How can a protein grip a surface that mixes greasy side chains with charged groups and open backbone? Covering hydrophobic atoms is generally favorable, but polar groups pulled away from water need new partners. That is the problem posed by the target, a polymerase nucleotidyl transferase domain-containing protein from Phaeodactylibacter, at a site where a helix lies beside a short strand and a loop. The binder is a nanobody. All structures and binding outcomes here are computed predictions, not measurements.

Target sequence: MEHSIFETNRTALQSICEKYRVSKLFAFGSVTTARFDYDKSDLDLMVELEHMPPIQKGEYLMAIWNELEQLFGRKVDLLTDQPIQNPYFRSEVFSTRQLIFDGQRKEVSC

Starting nanobody: QVQLQESGGGLVQAGGSLRLSCAASGSLSDDSLMGWYRQAPGKEREFVAAIESDRETSYADSVKGRFTISRDNAKNTVYLQMNSLKPEDTAVYYCAVLGFGPRISGYWGQGTQVTVSS

Structure prediction before any mutation:
């Protein structure tokens, strides 16, 4: 698979991530597998933001969530950088996650 | 699963006031952000106001000084008091709730129409 939903939307995705000071964005779960249904599947993402005051972090997370759903035309489930308590879910996330945007390089990856 | 029910919209003359309410039912994490977005015909949905569980607030510049957001944590209900309404405030207003934990749980209401006549 040479072109992903993230590559197709590269410019817009990069713009959102830069606007809201995303340090890292990961995809995980079904979007990283052959089982992803491009018409129907929810999009599982994990976001890390640069350091910022708590009220600004909440506002940016709400804005990111809204803009990613509009960009991809589907429900987006976001994880933050908080610890994942469920060990089976934690294992799934870290075993499947793929870096999509790196704020240090200001690049969308596929 | 959280369900959101908005109320309080309607038709009002410019300069008038409306109060929107949004009640969240179901399980909502203790740490949450509740707020309002709006969408006018042919435009993208835009941020209006938000309030955290500790009641810190944020407003879009276009509504500062005219709109006041508040919440009742015991009822999981957010309110938007809208004063000095202008025709430009005409839109569908959507309640939005983010529950914070290791997973962000995001919910939208069905929307309530606010129409401000000149």
């Amino acid at each position: 698979m040479e072109h992903s939903i993230f590559e197709t939307n590269r410019t817009a995705l990069q713009s959102i991530c830069e606007k809201y000071r995303v340090s890292k964005l990961f995809a995980f779960g079904s979007v990283t597998t052959a089982r992803f249904d491009y018409d129907k599947s929810d999009l599982d993402l994990m976001v890390e933001l640069e350091h910022m005051p708590p009220i600004q972090k909440g506002e940016y997370l709400m804005a990111i969530w809204n803009e990613l759903e509009q960009l991809f035309g589907r429900k987006v489930d976001l994880l933050t950088d908080q610890p994942i308590q469920n060990p089976y879910f934690r294992s799934e996330v870290f075993s499947t996650r793929q870096l999509i945007f790196d704020g240090q390089r200001k690049e969308v990856s596929c | 699963q959280v369900q959101l029910q908005e109320s309080g919209g309607g038709l009002v003359q410019a300069g008038g006031s409306l109060r929107l309410s949004c009640a969240a039912s179901g399980s909502l994490s203790d740490d949450s952000l509740m707020g309002w977005y709006r969408q006018a015909p042919g435009k993208e949905r835009e941020f209006v106001a938000a309030i955290e569980s500790d009641r810190e607030t944020s407003y879009a510049d276009s509504v500062k000084g005219r709109f006041t957001i508040s919440r009742d944590n015991a009822k999981n209900t957010v309110y938007l008091q809208m004063n000095s309404l202008k025709p430009e405030d005409t839109a569908v207003y959507y309640c939005a709730v983010l529950g914070f934990g290791p997973r962000i749980s995001g919910y939208w209401g069905q929307g309530t129409q606010v129409t401000v006549s000149s």

Numbering is sequential along each chain and follows no antibody scheme. At the start, the binder's three variable loops, CDR1, CDR2 and CDR3, join several framework residues in covering the target helix from Ile55 to Asn66. CDR3 also reaches the target strand, Asp77 to Leu79. Each trial mutates the current lead, the best design so far, and is judged against it.

What happens when the starting binder receives E52D in CDR2, with P102H and I104L in CDR3? The set is expected to help, and it becomes the current lead. Binder Asp52 still rests on target Ile55. Binder Leu104, like the isoleucine, lies against target Leu61, Leu78 and Thr80 and shares a backbone hydrogen bond with Leu78, while His102 only grazes target Leu79. Such similar contacts neither explain the gain nor single out a mutation.

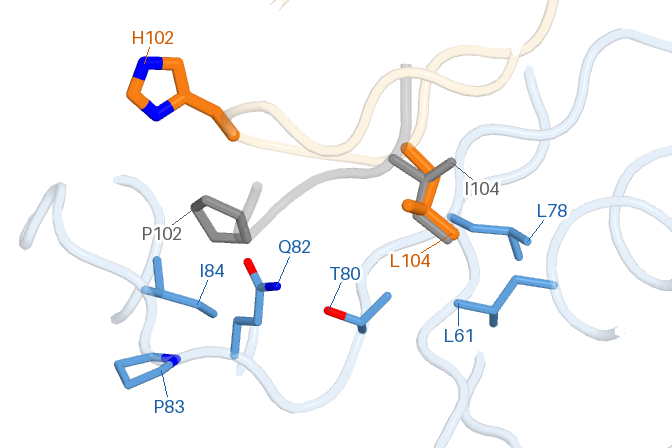
I104L and P102H, with old side chains gray, new ones orange, and target residues including Leu61, Leu78 and Thr80 blue. In every panel, a dashed line is a polar contact in that particular model; some don't hold up in repeat predictions, and the text doesn't count them.

How does F100I, in CDR3, fare on its own? The calculation strongly favors it, and it is kept. Both side chains only brush target Gly58, Leu61 and Gln82, but nearby binder His102 now settles against target Ile84. The smaller, branched side chain may let the loop seat better.

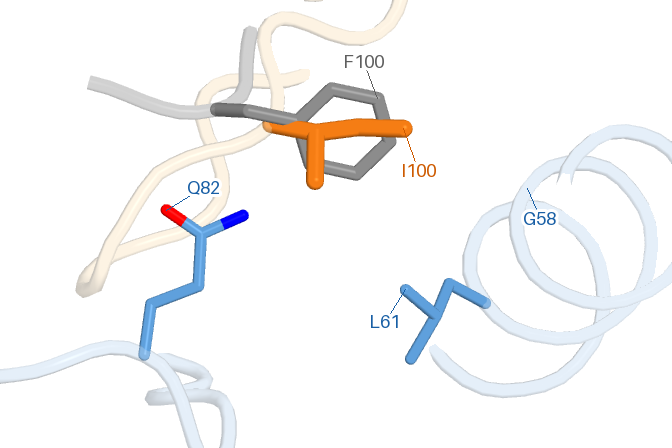
F100I beside target Gly58, Leu61 and Gln82.

What do two methionines in CDR3, I100M and R103M, do? They are expected to hurt and are dropped. Binder Met100 meets target Gly58, and Met103 lies against target Leu79 and Phe89, but the salt bridge from binder Arg103 to target Asp77 is gone. Losing that charge pair plausibly outweighs the added hydrophobic contact, although either mutation could contribute.

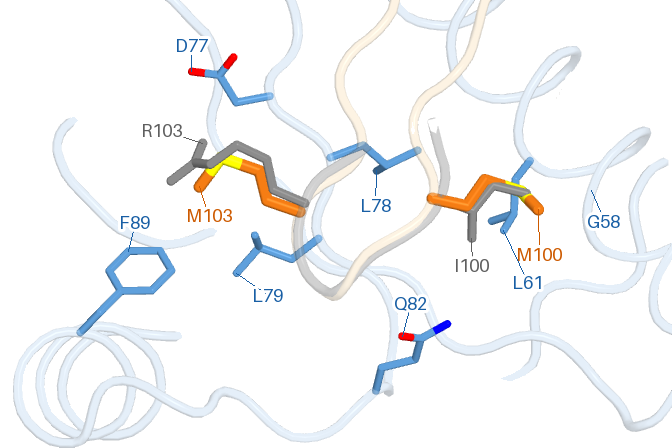
R103M and I100M with target Gly58, Asp77, Leu79 and Phe89.

How does CDR2 respond to I51L with D52G? This pair is strongly disfavored. Binder residue 51 skims target Ile55 either way, whereas Gly52 gives up the aspartate's packing against it. Binder Leu33 also trades target Met62 for Ile55. Glycine removes a side chain and frees the backbone, so a looser loop is one possible cause.

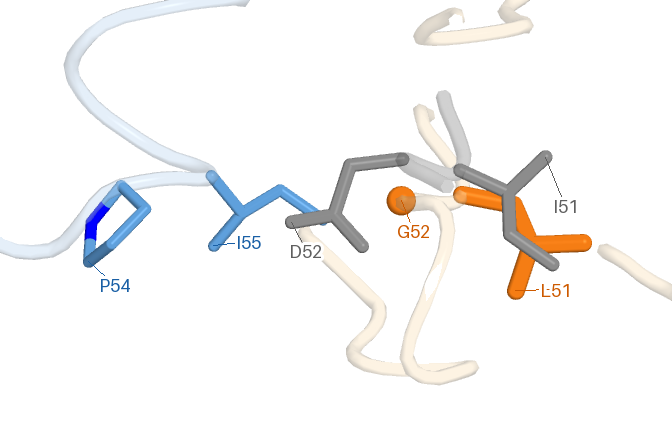
D52G and I51L near target Pro54 and Ile55.

What follows from G101H and L104E in CDR3? The calculation disfavors them. Binder Glu104 loses the leucine's hydrophobic contacts and its backbone bond to target Leu78. Binder His101 reaches target Gln82, but residues 101 and 102 both lose their backbone hydrogen bonds to target Thr80. A carboxylate probably suits this greasy spot poorly, especially near the target's acidic Asp77.

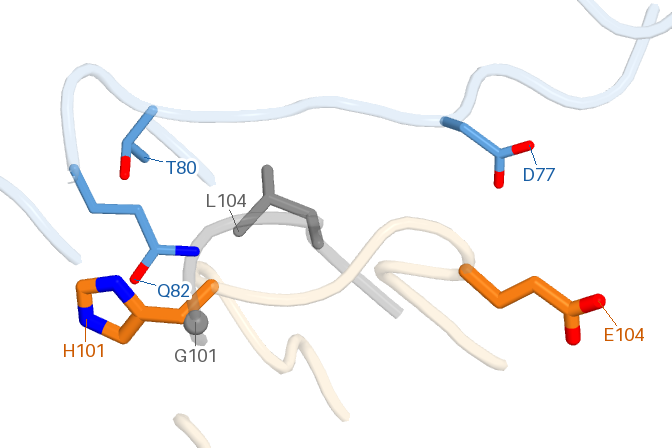
L104E and G101H with target Asp77, Thr80 and Gln82, the old binder laid onto the new pose.

And A50E in CDR2, combined with Y107F in CDR3? These are expected to hurt badly, and the binder can no longer be placed reliably. In the current lead, binder Ala50 and Tyr107 make only glancing contact with target Ile55 and Trp65, respectively. A larger, charged residue may be hard to fit beside that helix, but there are no trustworthy new contacts to confirm it.

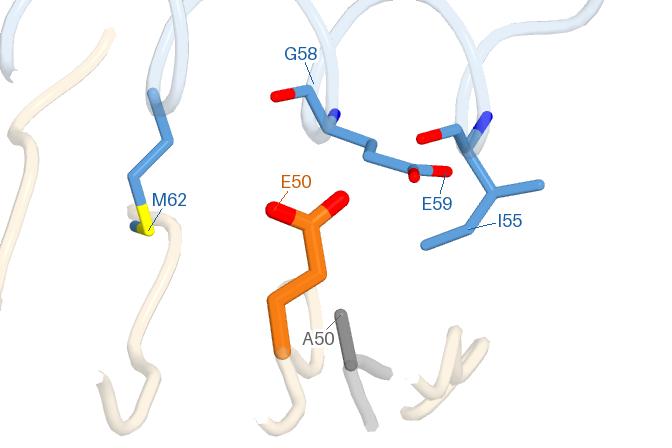
A50E with target Ile55, Gly58, Glu59 and Met62.

What is the effect of H102A alone? The calculation is essentially indifferent, so the current lead keeps its histidine. Alanine at this CDR3 position preserves the backbone hydrogen bond to target Thr80 and the packing against target Gln82 and Ile84. In this design, the position appears to work mainly through its backbone, with little need for the ring.

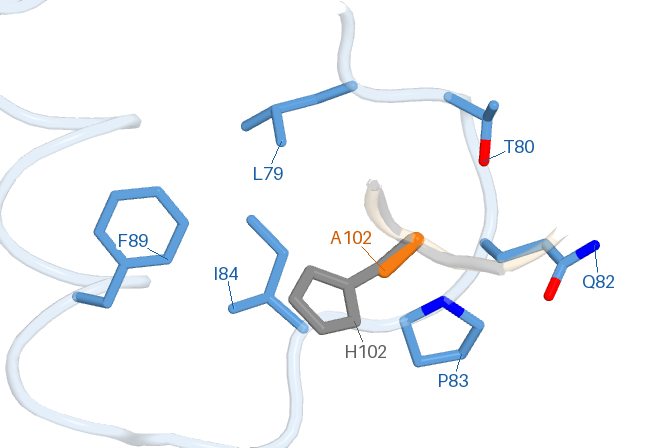
H102A near target Thr80, Gln82 and Ile84.

Suppose each loop takes one mutation, D31N, I51D and G101F: what then? The trio is heavily disfavored, and the binder adopts a different pose. Its Asn31 meets target Pro83, Asp51 grazes target Pro54, and Phe101 lacks the glycine's backbone bond to target Thr80. Either a bulky ring in CDR3 or a charge replacing hydrophobic Ile51 could upset the binder's fit.

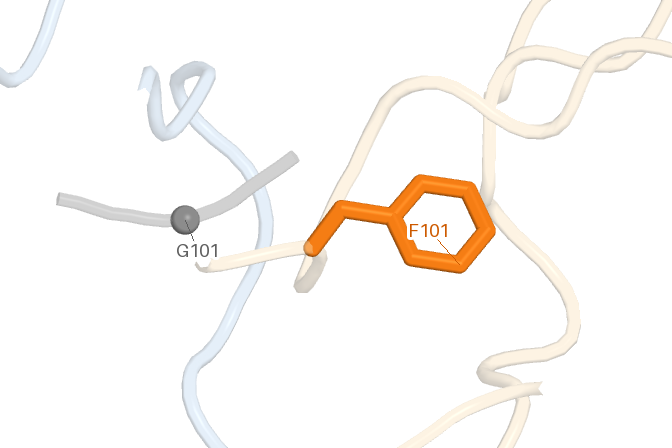
G101F, with the old binder laid onto the new pose and no target residue close enough to draw.

Where do V97M and I100N, both in CDR3, leave the design? They are expected to hurt considerably. Binder residue 97 remains at the fringe of target Met62, while Asn100 keeps only a faint touch on target Gln82, losing those on Gly58 and Leu61. Position 100 may prefer a nonpolar side chain, but these small shifts do not account for so large a drop.

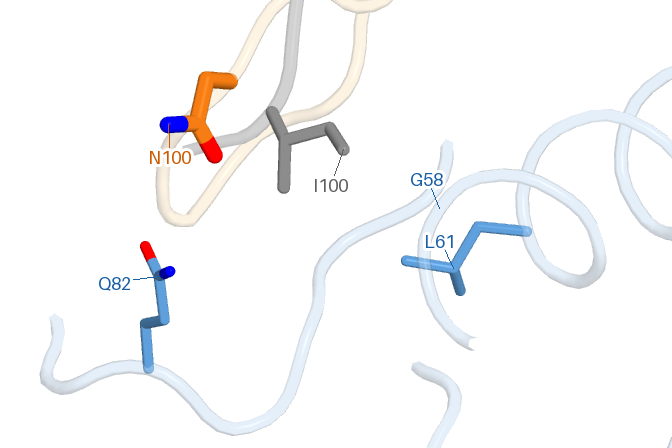
I100N with target Gly58, Leu61 and Gln82.

How do two arginines fare, L33R in CDR1 and G101R in CDR3? The calculation strongly disfavors them and finds no dependable placement for the binder. In the current lead, binder Leu33 covers target Gly58 and Met62, and Gly101 bonds through its backbone to target Thr80. A long, charged side chain could be awkward at either spot, though without reliable new contacts the cause remains open.

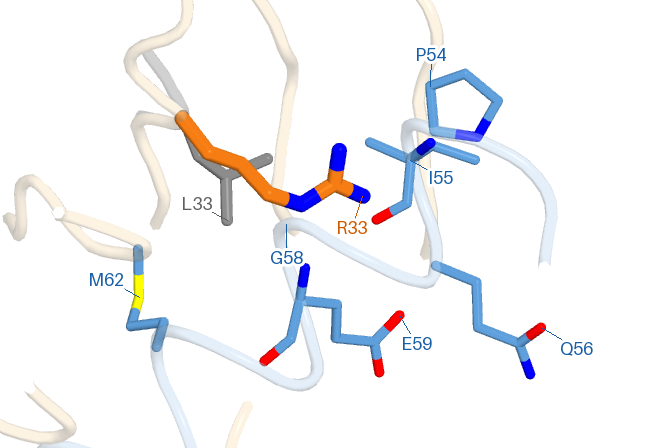
L33R near target Ile55, Gly58, Glu59 and Met62, with the variant laid onto the earlier design's pose.

What comes of moving a single methyl branch in CDR3, through L98I? The mutation is disfavored and is not adopted. Binder residue 98 stays on target Met62 but exchanges Leu61 for Gly58, and binder Leu104 loses its packing against target Thr80. Since the two side chains are similarly hydrophobic, their fit in this particular design is the likely cause.

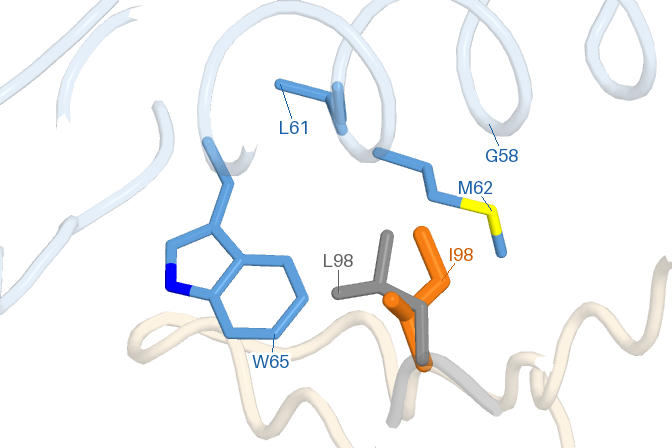
L98I among target Gly58, Leu61, Met62 and Trp65.

What if two CDR3 glycines gain small side chains, with G101S and G106A? The calculation favors the pair, and both enter the current lead. Binder Ser101 retains the backbone bond to target Thr80. Binder Ala106 presses against target Met62 and Trp65, where glycine hardly reaches Trp65. Elsewhere, binder Asp31 gains a hydrogen bond to target Gln82, while binder Leu33, Tyr37 and Ala96 lose their packing with target Met62. The added methyl group, a stiffer loop, or both could explain the gain.

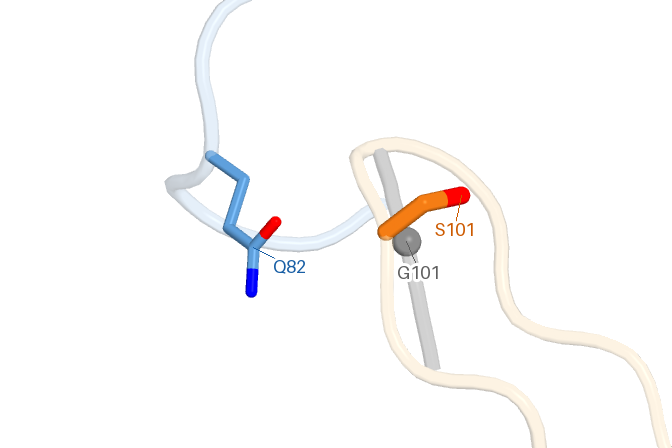
G101S beside target Gln82.

What does R55G do in CDR2? It is expected to hurt, so the arginine stays. Neither residue holds a lasting contact with the target. Even so, binder Asp31 loses its hydrogen bond to target Gln82, and binder Leu98 and Leu104 come away from target Trp65, while binder Tyr37 and Ala96 return to target Met62. The effect is presumably indirect, perhaps through a more flexible CDR2.

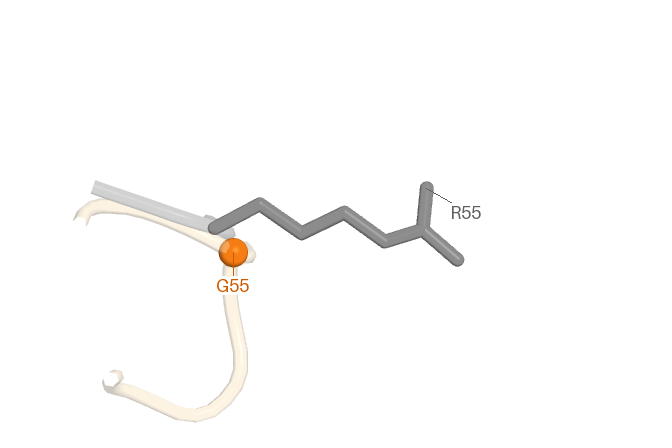
R55G, with no target residue near enough to be drawn.

How does S58R in CDR2 work out alongside L98I in CDR3? Together they are expected to help, and both are carried forward. Where the serine offers a hydrogen bond to target Glu59, binder Arg58 forms a salt bridge and lies along target Ile55, Gln56 and Glu59. Binder Leu33 and Ala50 also close in on target Ile55 as Asp52 leaves it. Binder Ile98 keeps target Met62 but gives up Gly58 and Trp65. Because L98I alone is disfavored in an earlier lead, the arginine is a plausible source of the gain, but the surroundings have changed and neither mutation is isolated here.

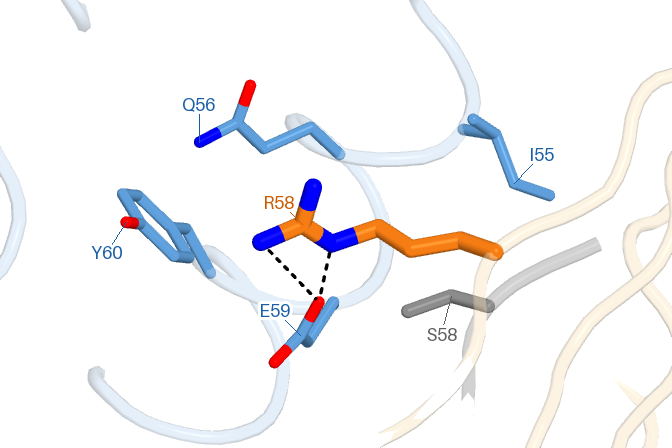
S58R with target Ile55, Gln56, Glu59 and Tyr60.

What about I51E in CDR2 with A106G in CDR3? This combination is heavily disfavored by the calculation. Binder Gly106 loses the alanine's hold on target Met62 and merely skims Trp65. Binder Glu51 stays at the edge of target Ile55, but neighboring Ala50 no longer rests on that residue. Position 51 usually points into a nanobody's own core, so a charge there may disturb the fold, adding to the cost of the missing methyl group.

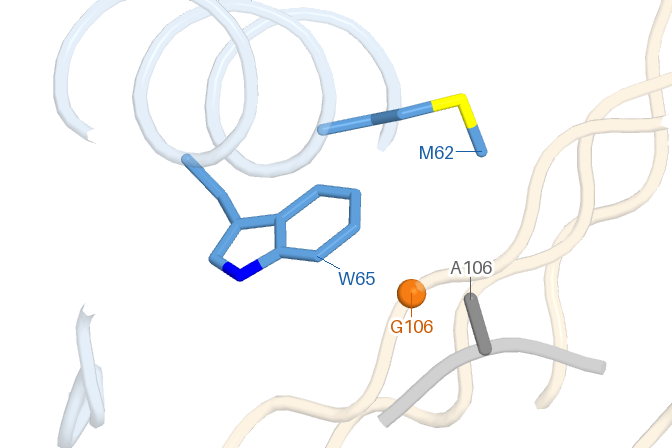
A106G next to target Met62 and Trp65.

What happens when two arginines become leucines, through R58L and R103L? The swap is expected to hurt. Binder Leu58 still covers target Ile55, Gln56 and Glu59, and binder Leu103 sits against target Asp77 and Leu79, but both salt bridges disappear. With packing at these positions preserved, the result suggests that positive charge matters at one or both.

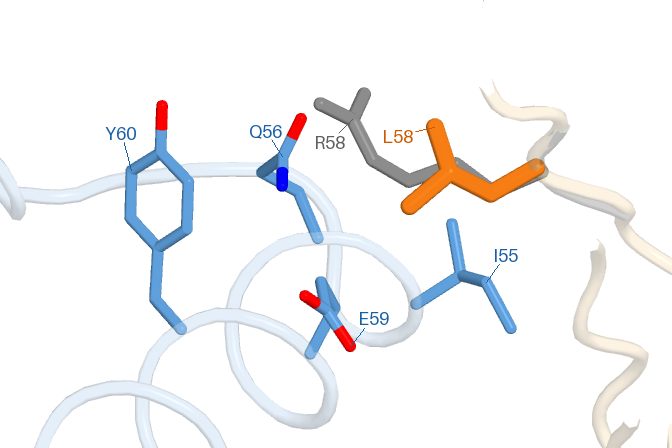
R58L with target Ile55, Gln56, Glu59 and Tyr60.

How does the design respond to R58N in CDR2, plus I100F and R103E in CDR3? The calculation disfavors these by a wide margin. Binder Asn58 makes only a hydrogen bond to target Glu59, and Phe100 adds target Gly58 to the existing contact with Leu61. Binder Glu103 loses the salt bridge to target Asp77 and scarcely reaches Leu79. Repulsion between the two acids is a reasonable suspect, though the trial also removes the other salt bridge and reverses the favorable F100I.

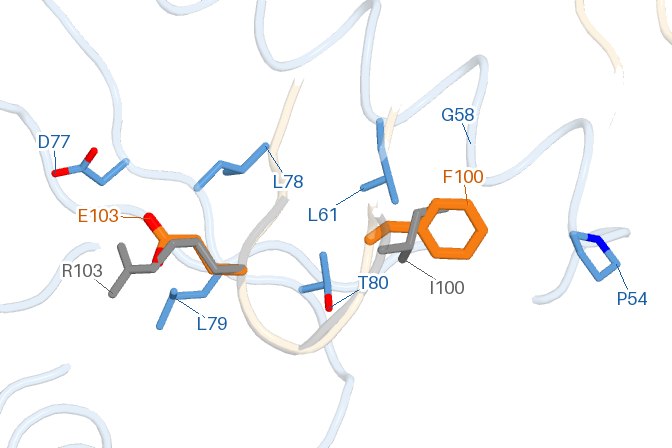
I100F and R103E with target Gly58, Leu61, Asp77 and Leu79.

What results from I100V, S105R and A106K, all in CDR3? They are expected to hurt substantially. Binder Val100 trades packing against target Leu61 for a backbone hydrogen bond to Gln82. Binder Arg105 only brushes target Trp65, as the serine does, while Lys106 lies against both Met62 and Trp65. Holding a charge beside those hydrophobic residues may be costly, and valine may be too short for its position, but the effects cannot be separated.

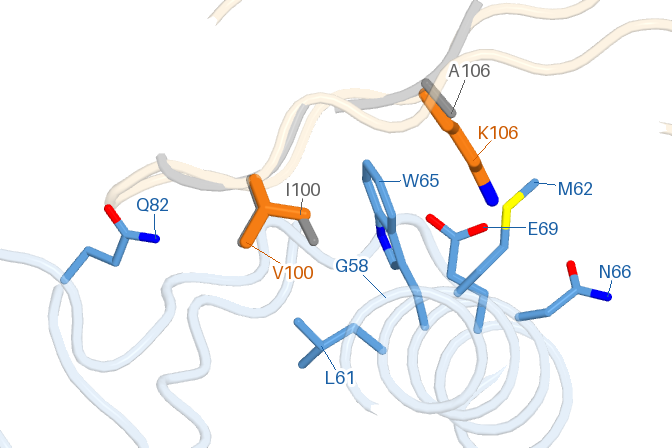
A106K and I100V among target Leu61, Met62, Trp65 and Gln82.

Where do the neighboring CDR3 mutations R103Q and L104F take the design? The pair is strongly disfavored. Binder Gln103 stays on target Leu79 but cannot form the salt bridge with Asp77. Binder Phe104 keeps the leucine's contacts with target Leu61, Met62 and Trp65 and its backbone bond to Leu78, and adds packing against Leu78. Binder His102, however, comes away from target Phe89. The lost charge pair probably contributes, and the larger ring may also shift the loop.

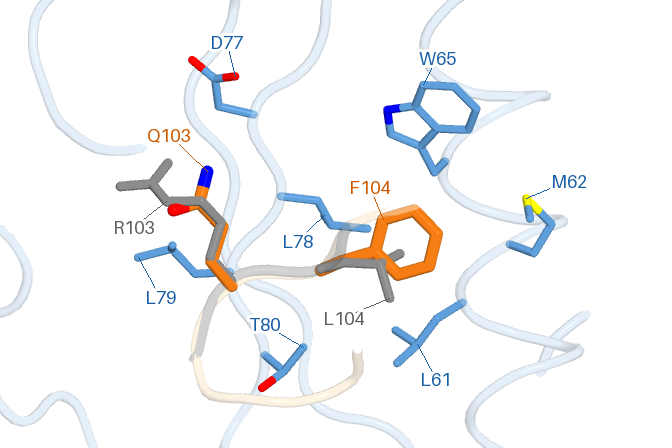
L104F and R103Q with target Leu61, Trp65, Asp77, Leu78 and Leu79.

The best design overall is the one from the S58R and L98I trial, which the calculation strongly favors over the start and models with a confident interface. It carries E52D, S58R, L98I, F100I, G101S, P102H, I104L and G106A.

Final nanobody: QVQLQESGGGLVQAGGSLRLSCAASGSLSDDSLMGWYRQAPGKEREFVAAIDSDRETRYADSVKGRFTISRDNAKNTVYLQMNSLKPEDTAVYYCAVIGISHRLSAYWGQGTQVTVSS

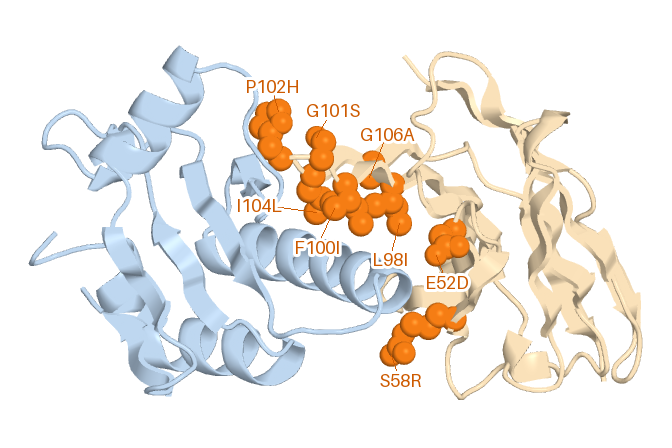
The whole final complex, with the target pale blue, the binder pale orange, and side chains that differ from the start as orange spheres.

Against this target, the predictions favor a hydrophobic center flanked by two positive charges. In CDR3, binder Ile98, Ile100, Leu104 and Ala106 cover target Leu61, Met62 and Trp65, supported by framework Trp108, while binder Leu33 and Ala50 cover target Ile55. Compact aliphatic side chains suit the loop positions. Isoleucine over phenylalanine at 100 is the best-isolated gain, whereas leucine may serve as well or better at 98. Binder Arg58 and Arg103 pair with target Glu59 and Asp77, and every trial that replaces Arg103 is disfavored, although always alongside other mutations.

The predictions also favor keeping the backbone hydrogen bonds from binder positions 101 and 102 to target Thr80, and from 104 to target Leu78. A small residue appears best at 101, while 102 accepts histidine or alanine. The changes to avoid, judged mostly from combined mutations, are charges at binder positions 33, 50, 51, 104 and 106, bulk at 101, glycine at 52 or 55, and loss of the arginines that meet the target's acids.